The target is a Brix domain-containing ribosomal biogenesis protein from Methanotrichaceae.

Target sequence: MRFTTSRRPSPRARRFGRVLANYFGARYMTRGKSGLEDGDEVWMVVVEGSGGPAGLARRSGGEERILRFSAVQEGGAKRLTRKRAAVVGSGKAAAEVAEFFGLDLSPTASEGRLVRVQDGTIDLVDDGDLILRLEI

Starting nanobody, numbered sequentially along the chain: EVQLVESGGGVVQPGRSLRLSCAASGFTISSYLMSWVRQAPGKGLEWIGDIGRSGSTLWNPSLKSLVTISRDDSTNTLYLQMNSLRAEDTAIYYCAKLSVGIVPRPDLWGKGTLVTVSS

The two are predicted to dock like this:
């Protein structure tokens, strides 16, 4: 799984892509340098709206699916070690998020790197610290 | 008898503009996320853009300056405006209704309308 943006991204979109790549332990790739990869790679492309990042497009095997959000809230700066994330939450929403990111669903996990799915939000948490909040 | 019907395709010269329509019946388009997708000959599906329930739009960054998506709720019709058409825009253009969920998927497709950009 690799993260990228459009060509000539806004500073916010570039930062958002880098934070995501770091959080998920993935590479961030400058647009245009990955064009020779075969269809086995999953790409996560930051999609910008009028107010900044507004979606994340998952591209794999000629299929594209888009996680859309109305706002992004950034937590404080934090140096992230490489860790495996798990999705926390219940129901269809948590399962969809787990599938989208290729993560294990762990409904009762309370510690570590957690993608917490709640009504209207997806919180990227690391050891209790909010890294990003995606408002849906 | 829920359906989507695209229209407005045809042969158009490079550099021209074209407006496609997608008429919906059996459901209210403003209640769902609606999408435009295209398929060029011998290629996979390429997402063009979406329009949400509030009317907000999101589109493929590669197509940002070339397309506009709009909706007319009184006629239950979705539109795609394409400008400065090039030969590589030759494709079958589809509209789609997306499922409810955090990561929506197309759950109803139109039959498509062919756009050929040729001199």
């Amino acid at each position: 799984m690799r993260f990228t943006t459009s060509r000539r991204p806004s500073p916010r979109a570039r930062r958002f892509g880098r934070v995501l790549a770091n959080y998920f332990g993935a590479r961030y790739m400058t647009r245009g340098k990955s064009g020779l990869e075969d269809g086995d790679e999953v790409w996560m492309v930051v999609v910008e709206g009028s107010g900044g990042p507004a979606g994340l497009a998952r591209r794999s095997g000629g299929e594209e699916r888009i996680l859309r959000f109305s706002a992004v809230q950034e937590g404080g700066a934090k140096r992230l070690t490489r860790k495996r994330a798990a999705v926390v939450g219940s129901g269809k929403a948590a399962a969809e998020v787990a599938e989208f990111f290729g993560l294990d669903l762990s409904p009762t996990a309370s510690e570590g790197r957690l993608v917490r799915v709640q009504d209207g939000t997806i919180d990227l948490v690391d050891d209790g610290d909010l890294i990003l909040r995606l408002e849906i | 008898e829920v359906q989507l019907v695209e229209s407005g395709g045809g042969v158009v010269q490079p550099g021209r503009s074209l407006r496609l329509s997608c008429a919906a019946s059996g459901f209210t388009i403003s209640s769902y996320l609606m999408s435009w997708v295209r398929q060029a000959p011998g290629k996979g599906l390429e997402w063009i853009g979406d329009i949400g329930r509030s009317g907000s739009t999101l589109w493929n960054p590669s197509l940002k300056s070339l397309v506009t998506i709009s909706r007319d709720d009184s006629t239950n019709t979705l539109y795609l405006q394409m400008n400065s058409l090039r030969a590589e825009d030759t494709a079958i253009y589809y509209c789609a209704k997306l499922s409810v969920g955090i990561v929506p998927r197309p759950d109803l497709w139109g039959k498509g309308t062919l756009v050929t950009v040729s001199s």

All structures and effects described here come from computation, not from experiment.

The first candidate combines Ser56Asn in the binder's CDR2 loop with Ile102Pro in CDR3. Ser56 has no lasting contact, while Ile102 rests against target Ala93, Val97 and Ile122 and hydrogen-bonds through its backbone to Glu96. The pair is predicted to stabilize binding and becomes the working design. Pro102 lies against target Ala93, Glu96, Val97 and Ile136 and makes a backbone-to-backbone hydrogen bond with Arg68. Asn56 only grazes target Ser50, but its neighbour Thr57 now bonds to that residue's backbone. Binder Leu98 also reaches target Arg68, while the binder loses its Trp47 contact with target Glu64 and its Arg105 salt bridge to target Glu99. The backbone pairing may explain the gain, though neither mutation can be credited alone.

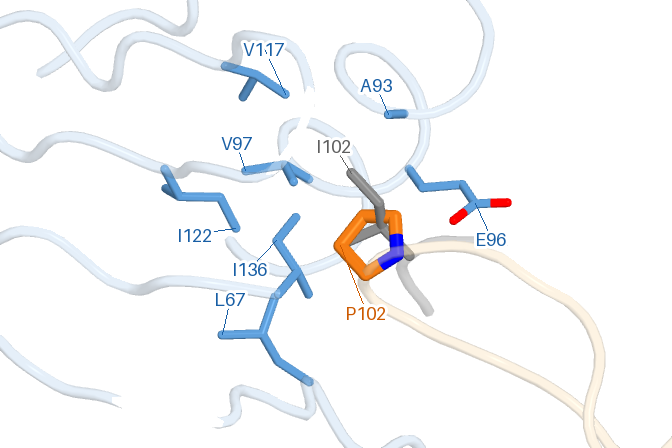
Ile102Pro, with the old side chain in gray, the new one in orange and target residues, including Ala93, Glu96 and Val97, in blue. Only one of the repeated predictions is pictured each time, with dashes for its possible hydrogen bonds; the text counts only contacts that most of the models share.

Thr57Asn and Gly101Arg change the threonine bonded to target Ser50 and a glycine that brushes target Glu96. With both introduced, we expect steady binding, and the working design stays. Asn57 keeps the Ser50 bonds, as might be expected of bonds made by the backbone. Arg101 forms a salt bridge with target Glu96 but approaches target Lys92, so attraction and repulsion may cancel.

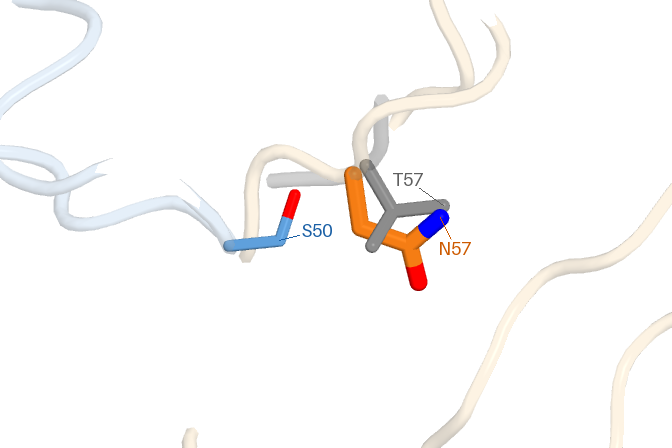
Thr57Asn beside target Ser50.

Trp59Tyr and Pro102Ile replace a tryptophan that skims target Val47 and Glu48 and the proline bonded to target Arg68. Predicted affinity is maintained, and neither is adopted. Tyr59 only brushes Val47. Ile102 regains target Ile122 and the bond to Glu96, and the salt bridge to target Glu99 returns, but the backbone bonds to target Arg68 and Ser50 disappear. This looks like an even trade.

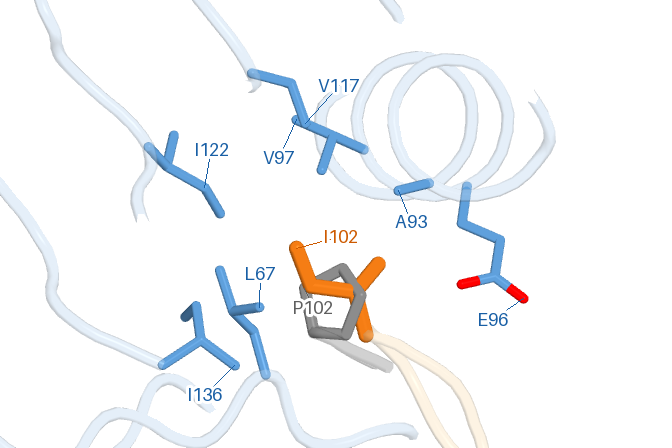
Pro102Ile among target Ala93, Glu96, Val97, Ile122 and Ile136.

Leu58Asn and Pro104Asn alter the leucine lying on target Val47 and Ala54 and the CDR3 proline lying on target Arg68. The computed verdict is strongly destabilizing. The complex cannot be modelled reliably, so the new contacts are unknown. Polar amides probably replace nonpolar packing poorly at one or both sites.

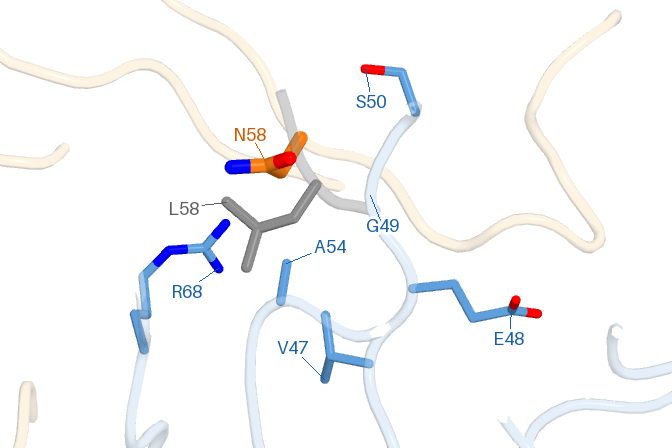
Leu58Asn near target Val47, Ala54 and Arg68.

Pro102Val acts alone on the residue that meets the target helix at Ala93, Glu96 and Val97 and the strand at Arg68. If we introduce it, we expect looser binding. No dependable pose emerges. Valine is still hydrophobic, but may offer neither proline's rigidity nor isoleucine's reach.

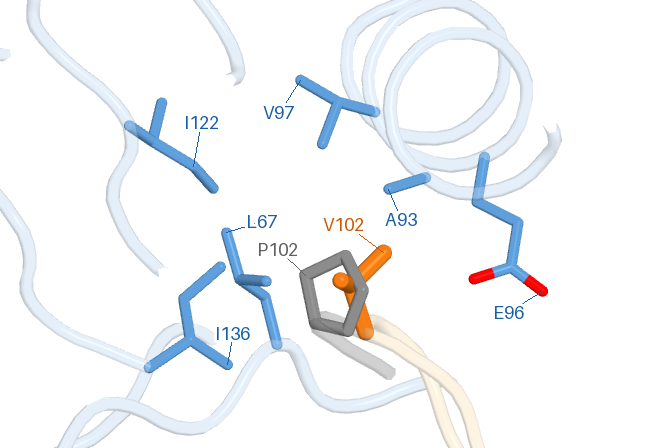
Pro102Val among target Ala93, Glu96, Val97 and Ile136.

Leu58Tyr puts an aromatic ring where leucine meets target Val47 and Ala54. Predicted affinity worsens sharply. The binder's placement becomes uncertain, plausibly because the ring needs more room than this patch of small side chains allows.

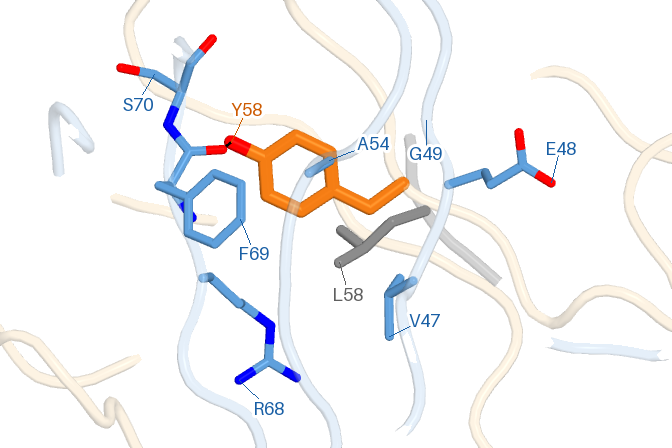
Leu58Tyr with target Val47, Gly49, Ala54 and Arg68.

Asn56Lys and Pro104Tyr change a glancing contact with target Ser50 and the packing against target Arg68. The model finds the pair highly destabilizing and gives no trustworthy pose. Exchanging proline for a large ring could reshape CDR3, although the lysine's share cannot be separated.

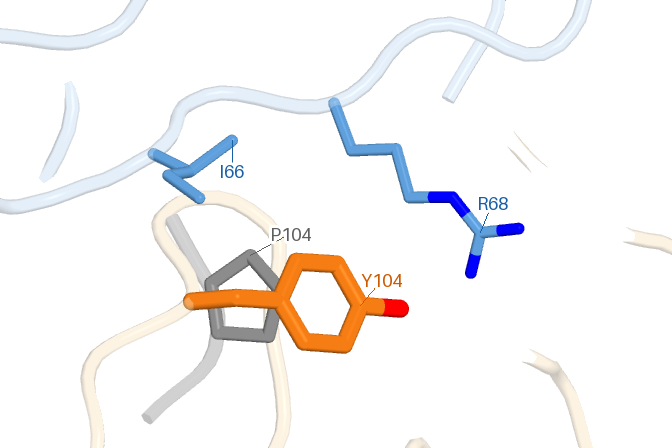
Pro104Tyr beside target Ile66 and Arg68.

Val103His and Pro104Ile alter neighbours in CDR3, where the valine sits among target Arg65, Leu67, Glu96 and Phe100 and the proline touches Arg68. With these in place, we expect much looser binding. No reliable contacts can be read. Histidine may be too large and polar for the valine's site, and isoleucine may leave the loop less constrained.

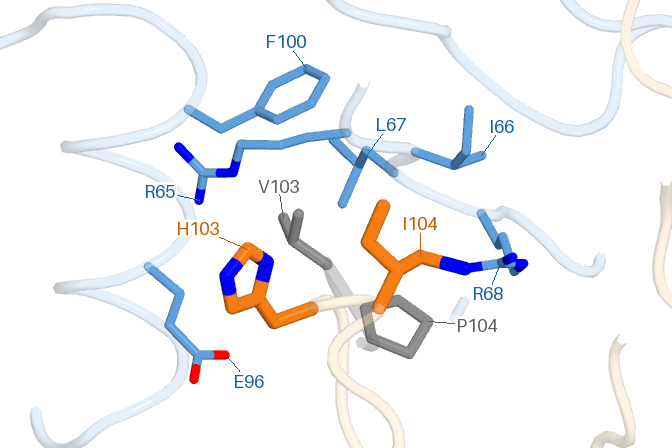
Val103His and Pro104Ile with target Arg65, Leu67, Arg68 and Phe100.

Leu33Glu places an acid in CDR1, where leucine leans on target Arg68. Computed affinity falls. A salt bridge might seem available, but there is no credible pose to support one. Binder Asp50 already pairs with that arginine in the starting design, so another acid may crowd negative charge while giving up nonpolar contact.

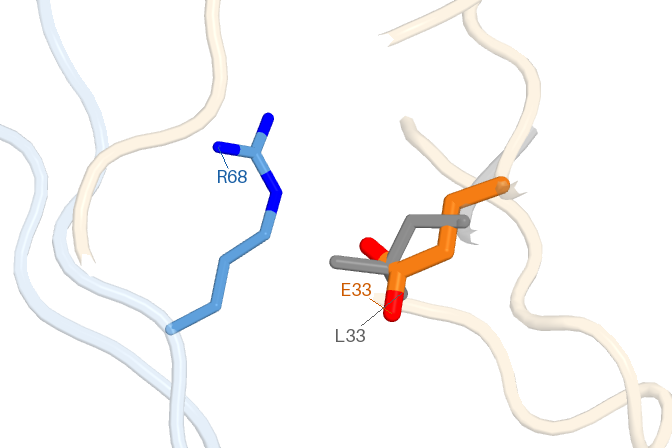
Leu33Glu beside target Arg68.

Val103Asn and Pro104Trp return to the valine by target Leu67 and Phe100 and the proline by target Arg68. The predicted effect is severely destabilizing, and the binding geometry is unresolved. Burying an amide or accommodating an indole could each be responsible.

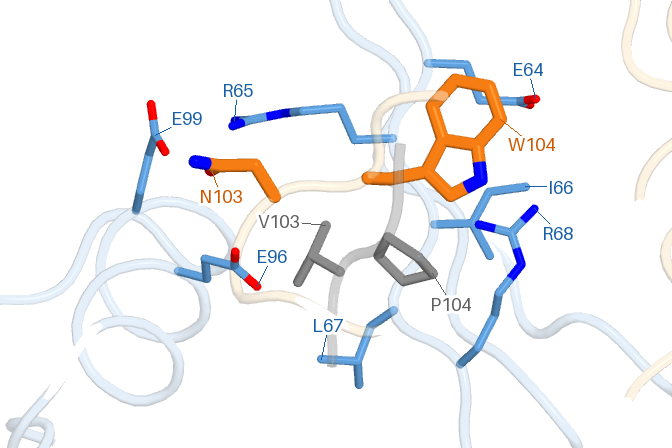
Val103Asn and Pro104Trp, laid onto the earlier design's pose, near target Arg65, Leu67, Arg68 and Glu96.

Leu58Phe and Pro102Ile change the contact with target Val47 and Ala54 along with the one spanning the target helix and Arg68. If we make both, the model anticipates far weaker binding and cannot place the binder with confidence. Phenylalanine's bulk is the likelier cause, since Ile102 is tolerated alongside Trp59Tyr, but this candidate does not isolate it.

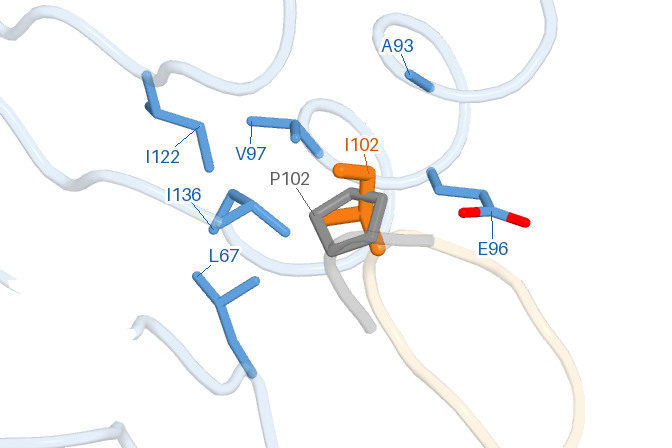
Pro102Ile with target Leu67, Ala93, Val97 and Ile122.

Val103Ala trims the side chain lodged among target Arg65, Leu67, Glu96 and Phe100. Predicted affinity drops steeply. Although no firm pose results, this single mutation shows that the position matters in its own right, probably because valine fills space between the target's strand and helix that alanine leaves empty.

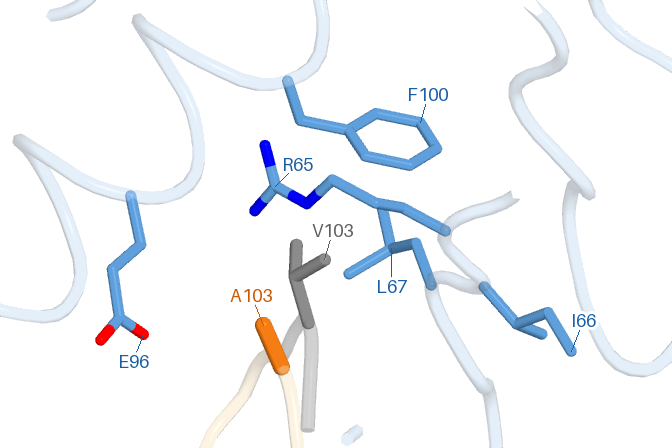
Val103Ala with target Arg65, Leu67, Glu96 and Phe100.

Trp59Tyr, now alone, shrinks the ring that lightly touches target Val47 and Glu48. The computed verdict is destabilizing, with no reliable pose. Such faint contacts do not explain the loss. Its neutral showing with Pro102Ile suggests that the isoleucine compensates, or that the effect depends on context.

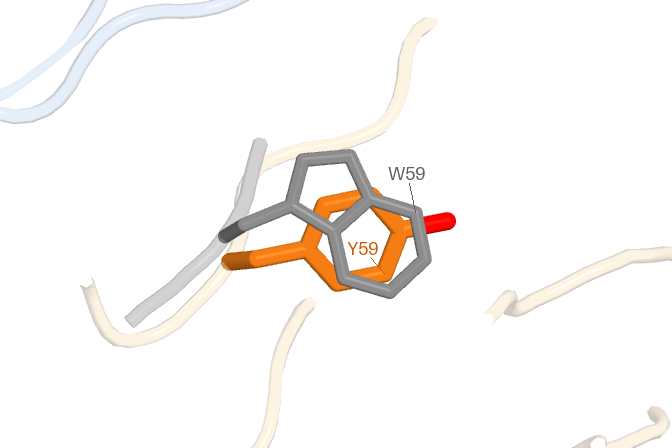
Trp59Tyr, with no target residue close enough to draw.

Leu58Trp brings the largest side chain to the leucine's place on target Val47 and Ala54. With it, we expect much looser binding. The modelled complex is uncertain, but the result fits the idea that aromatic rings crowd this site.

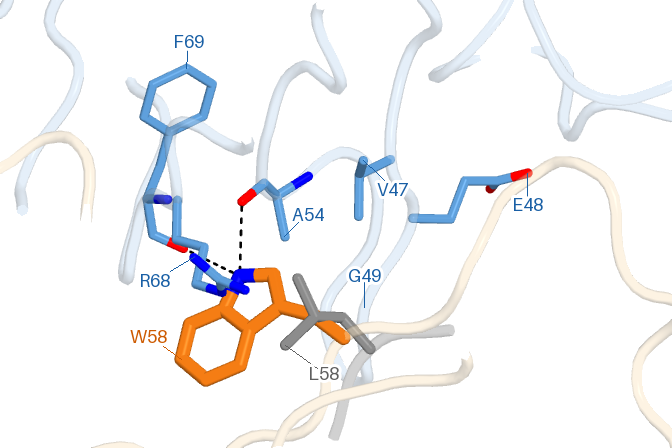
Leu58Trp near target Val47, Gly49, Ala54 and Arg68.

Pro104Glu offers target Arg68 a negative charge in place of the proline resting against it. Modelled affinity is greatly reduced, and no convincing pose remains. Every candidate that replaces this proline fares badly, which suggests that its ring holds the loop in a shape that charge cannot supply.

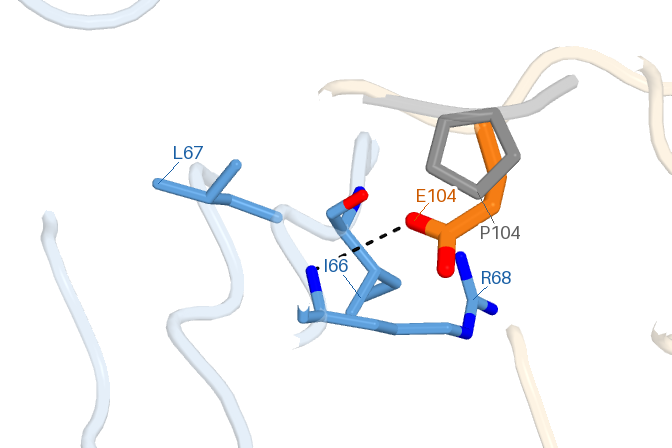
Pro104Glu beside target Ile66, Leu67 and Arg68.

Ser54Arg lengthens a CDR2 residue that has no consistent target contact. It is predicted to stabilize binding and joins the working design. Arg54 has no steady partner in this model either, so the contacts leave the gain unexplained.

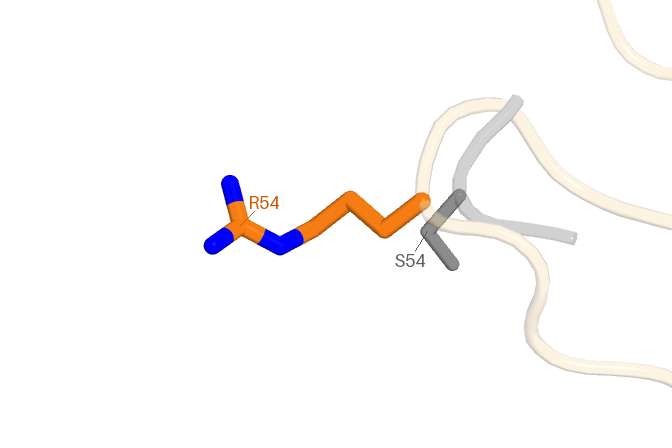
Ser54Arg, with no target residue near enough to show.

Leu58Ile swaps the leucine on target Val47 and Ala54 for its isomer. If we introduce it, we expect far looser binding. Ile58 still touches both and adds target Gly49. Binder Asp50 gains packing against target Arg68, while binder Arg105 loses its packing against target Arg65. These shifts hardly account for so large a loss, though branching nearer the backbone may spoil the fit.

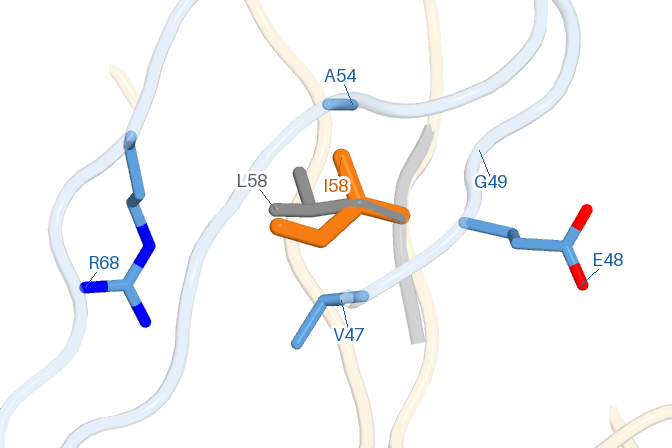
Leu58Ile with target Val47, Gly49 and Ala54.

Arg105Asp reverses the charge of a CDR3 residue that lies against the equally positive target Arg65. Predicted affinity improves, and the mutation is kept. Asp105 forms a salt bridge with Arg65, and binder Asn60 gains a hydrogen bond to target Arg59. Turning repulsion into attraction is the likely reason.

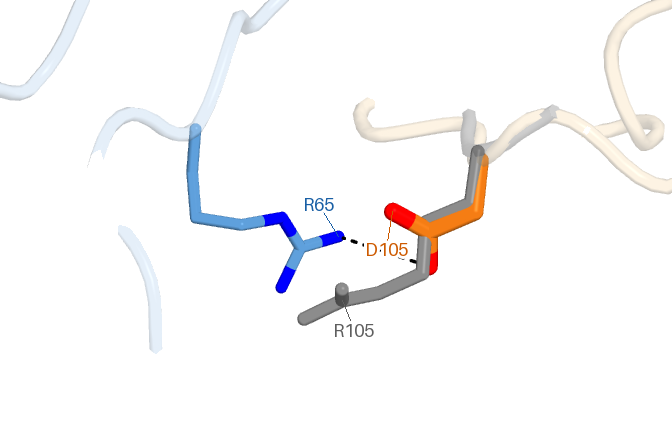
Arg105Asp beside target Arg65.

The best design carries Ser54Arg, Ser56Asn, Ile102Pro and Arg105Asp. It is predicted to bind far better than the start, through a confidently modelled interface.

Final sequence: EVQLVESGGGVVQPGRSLRLSCAASGFTISSYLMSWVRQAPGKGLEWIGDIGRRGNTLWNPSLKSLVTISRDDSTNTLYLQMNSLRAEDTAIYYCAKLSVGPVPDPDLWGKGTLVTVSS

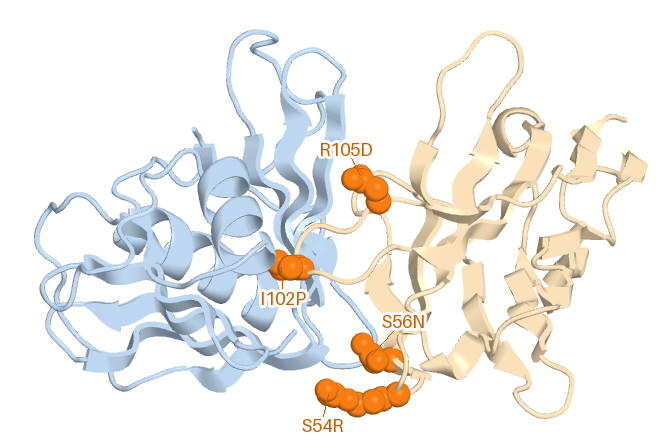
The whole final complex, with the target in pale blue, the binder in pale orange and side chains that differ from the start as orange spheres.

Against this target, the predictions favor compact, closely fitted nonpolar side chains. Binder position 58 wants leucine on target Val47 and Ala54, position 103 wants valine by target Leu67 and Phe100, and position 104 wants proline against target Arg68. That arginine is also flanked by binder Leu33 and Leu98 and paired with binder Asp50. At position 102, proline suits the target helix better than valine, and isoleucine remains a possible alternative.

Around this core, the models favor backbone hydrogen bonds from binder Thr57, Trp59 and Pro102 to target Ser50, Glu48 and Arg68, respectively, and an aspartate at 105 facing target Arg65. They also prefer arginine at 54, which hydrogen-bonds to target Ser70 in the final model. They argue against aromatic rings or even isoleucine at 58, shrinking Val103, replacing Pro104, making Trp59Tyr alone, and trading the nonpolar contacts around target Arg68 for extra acids.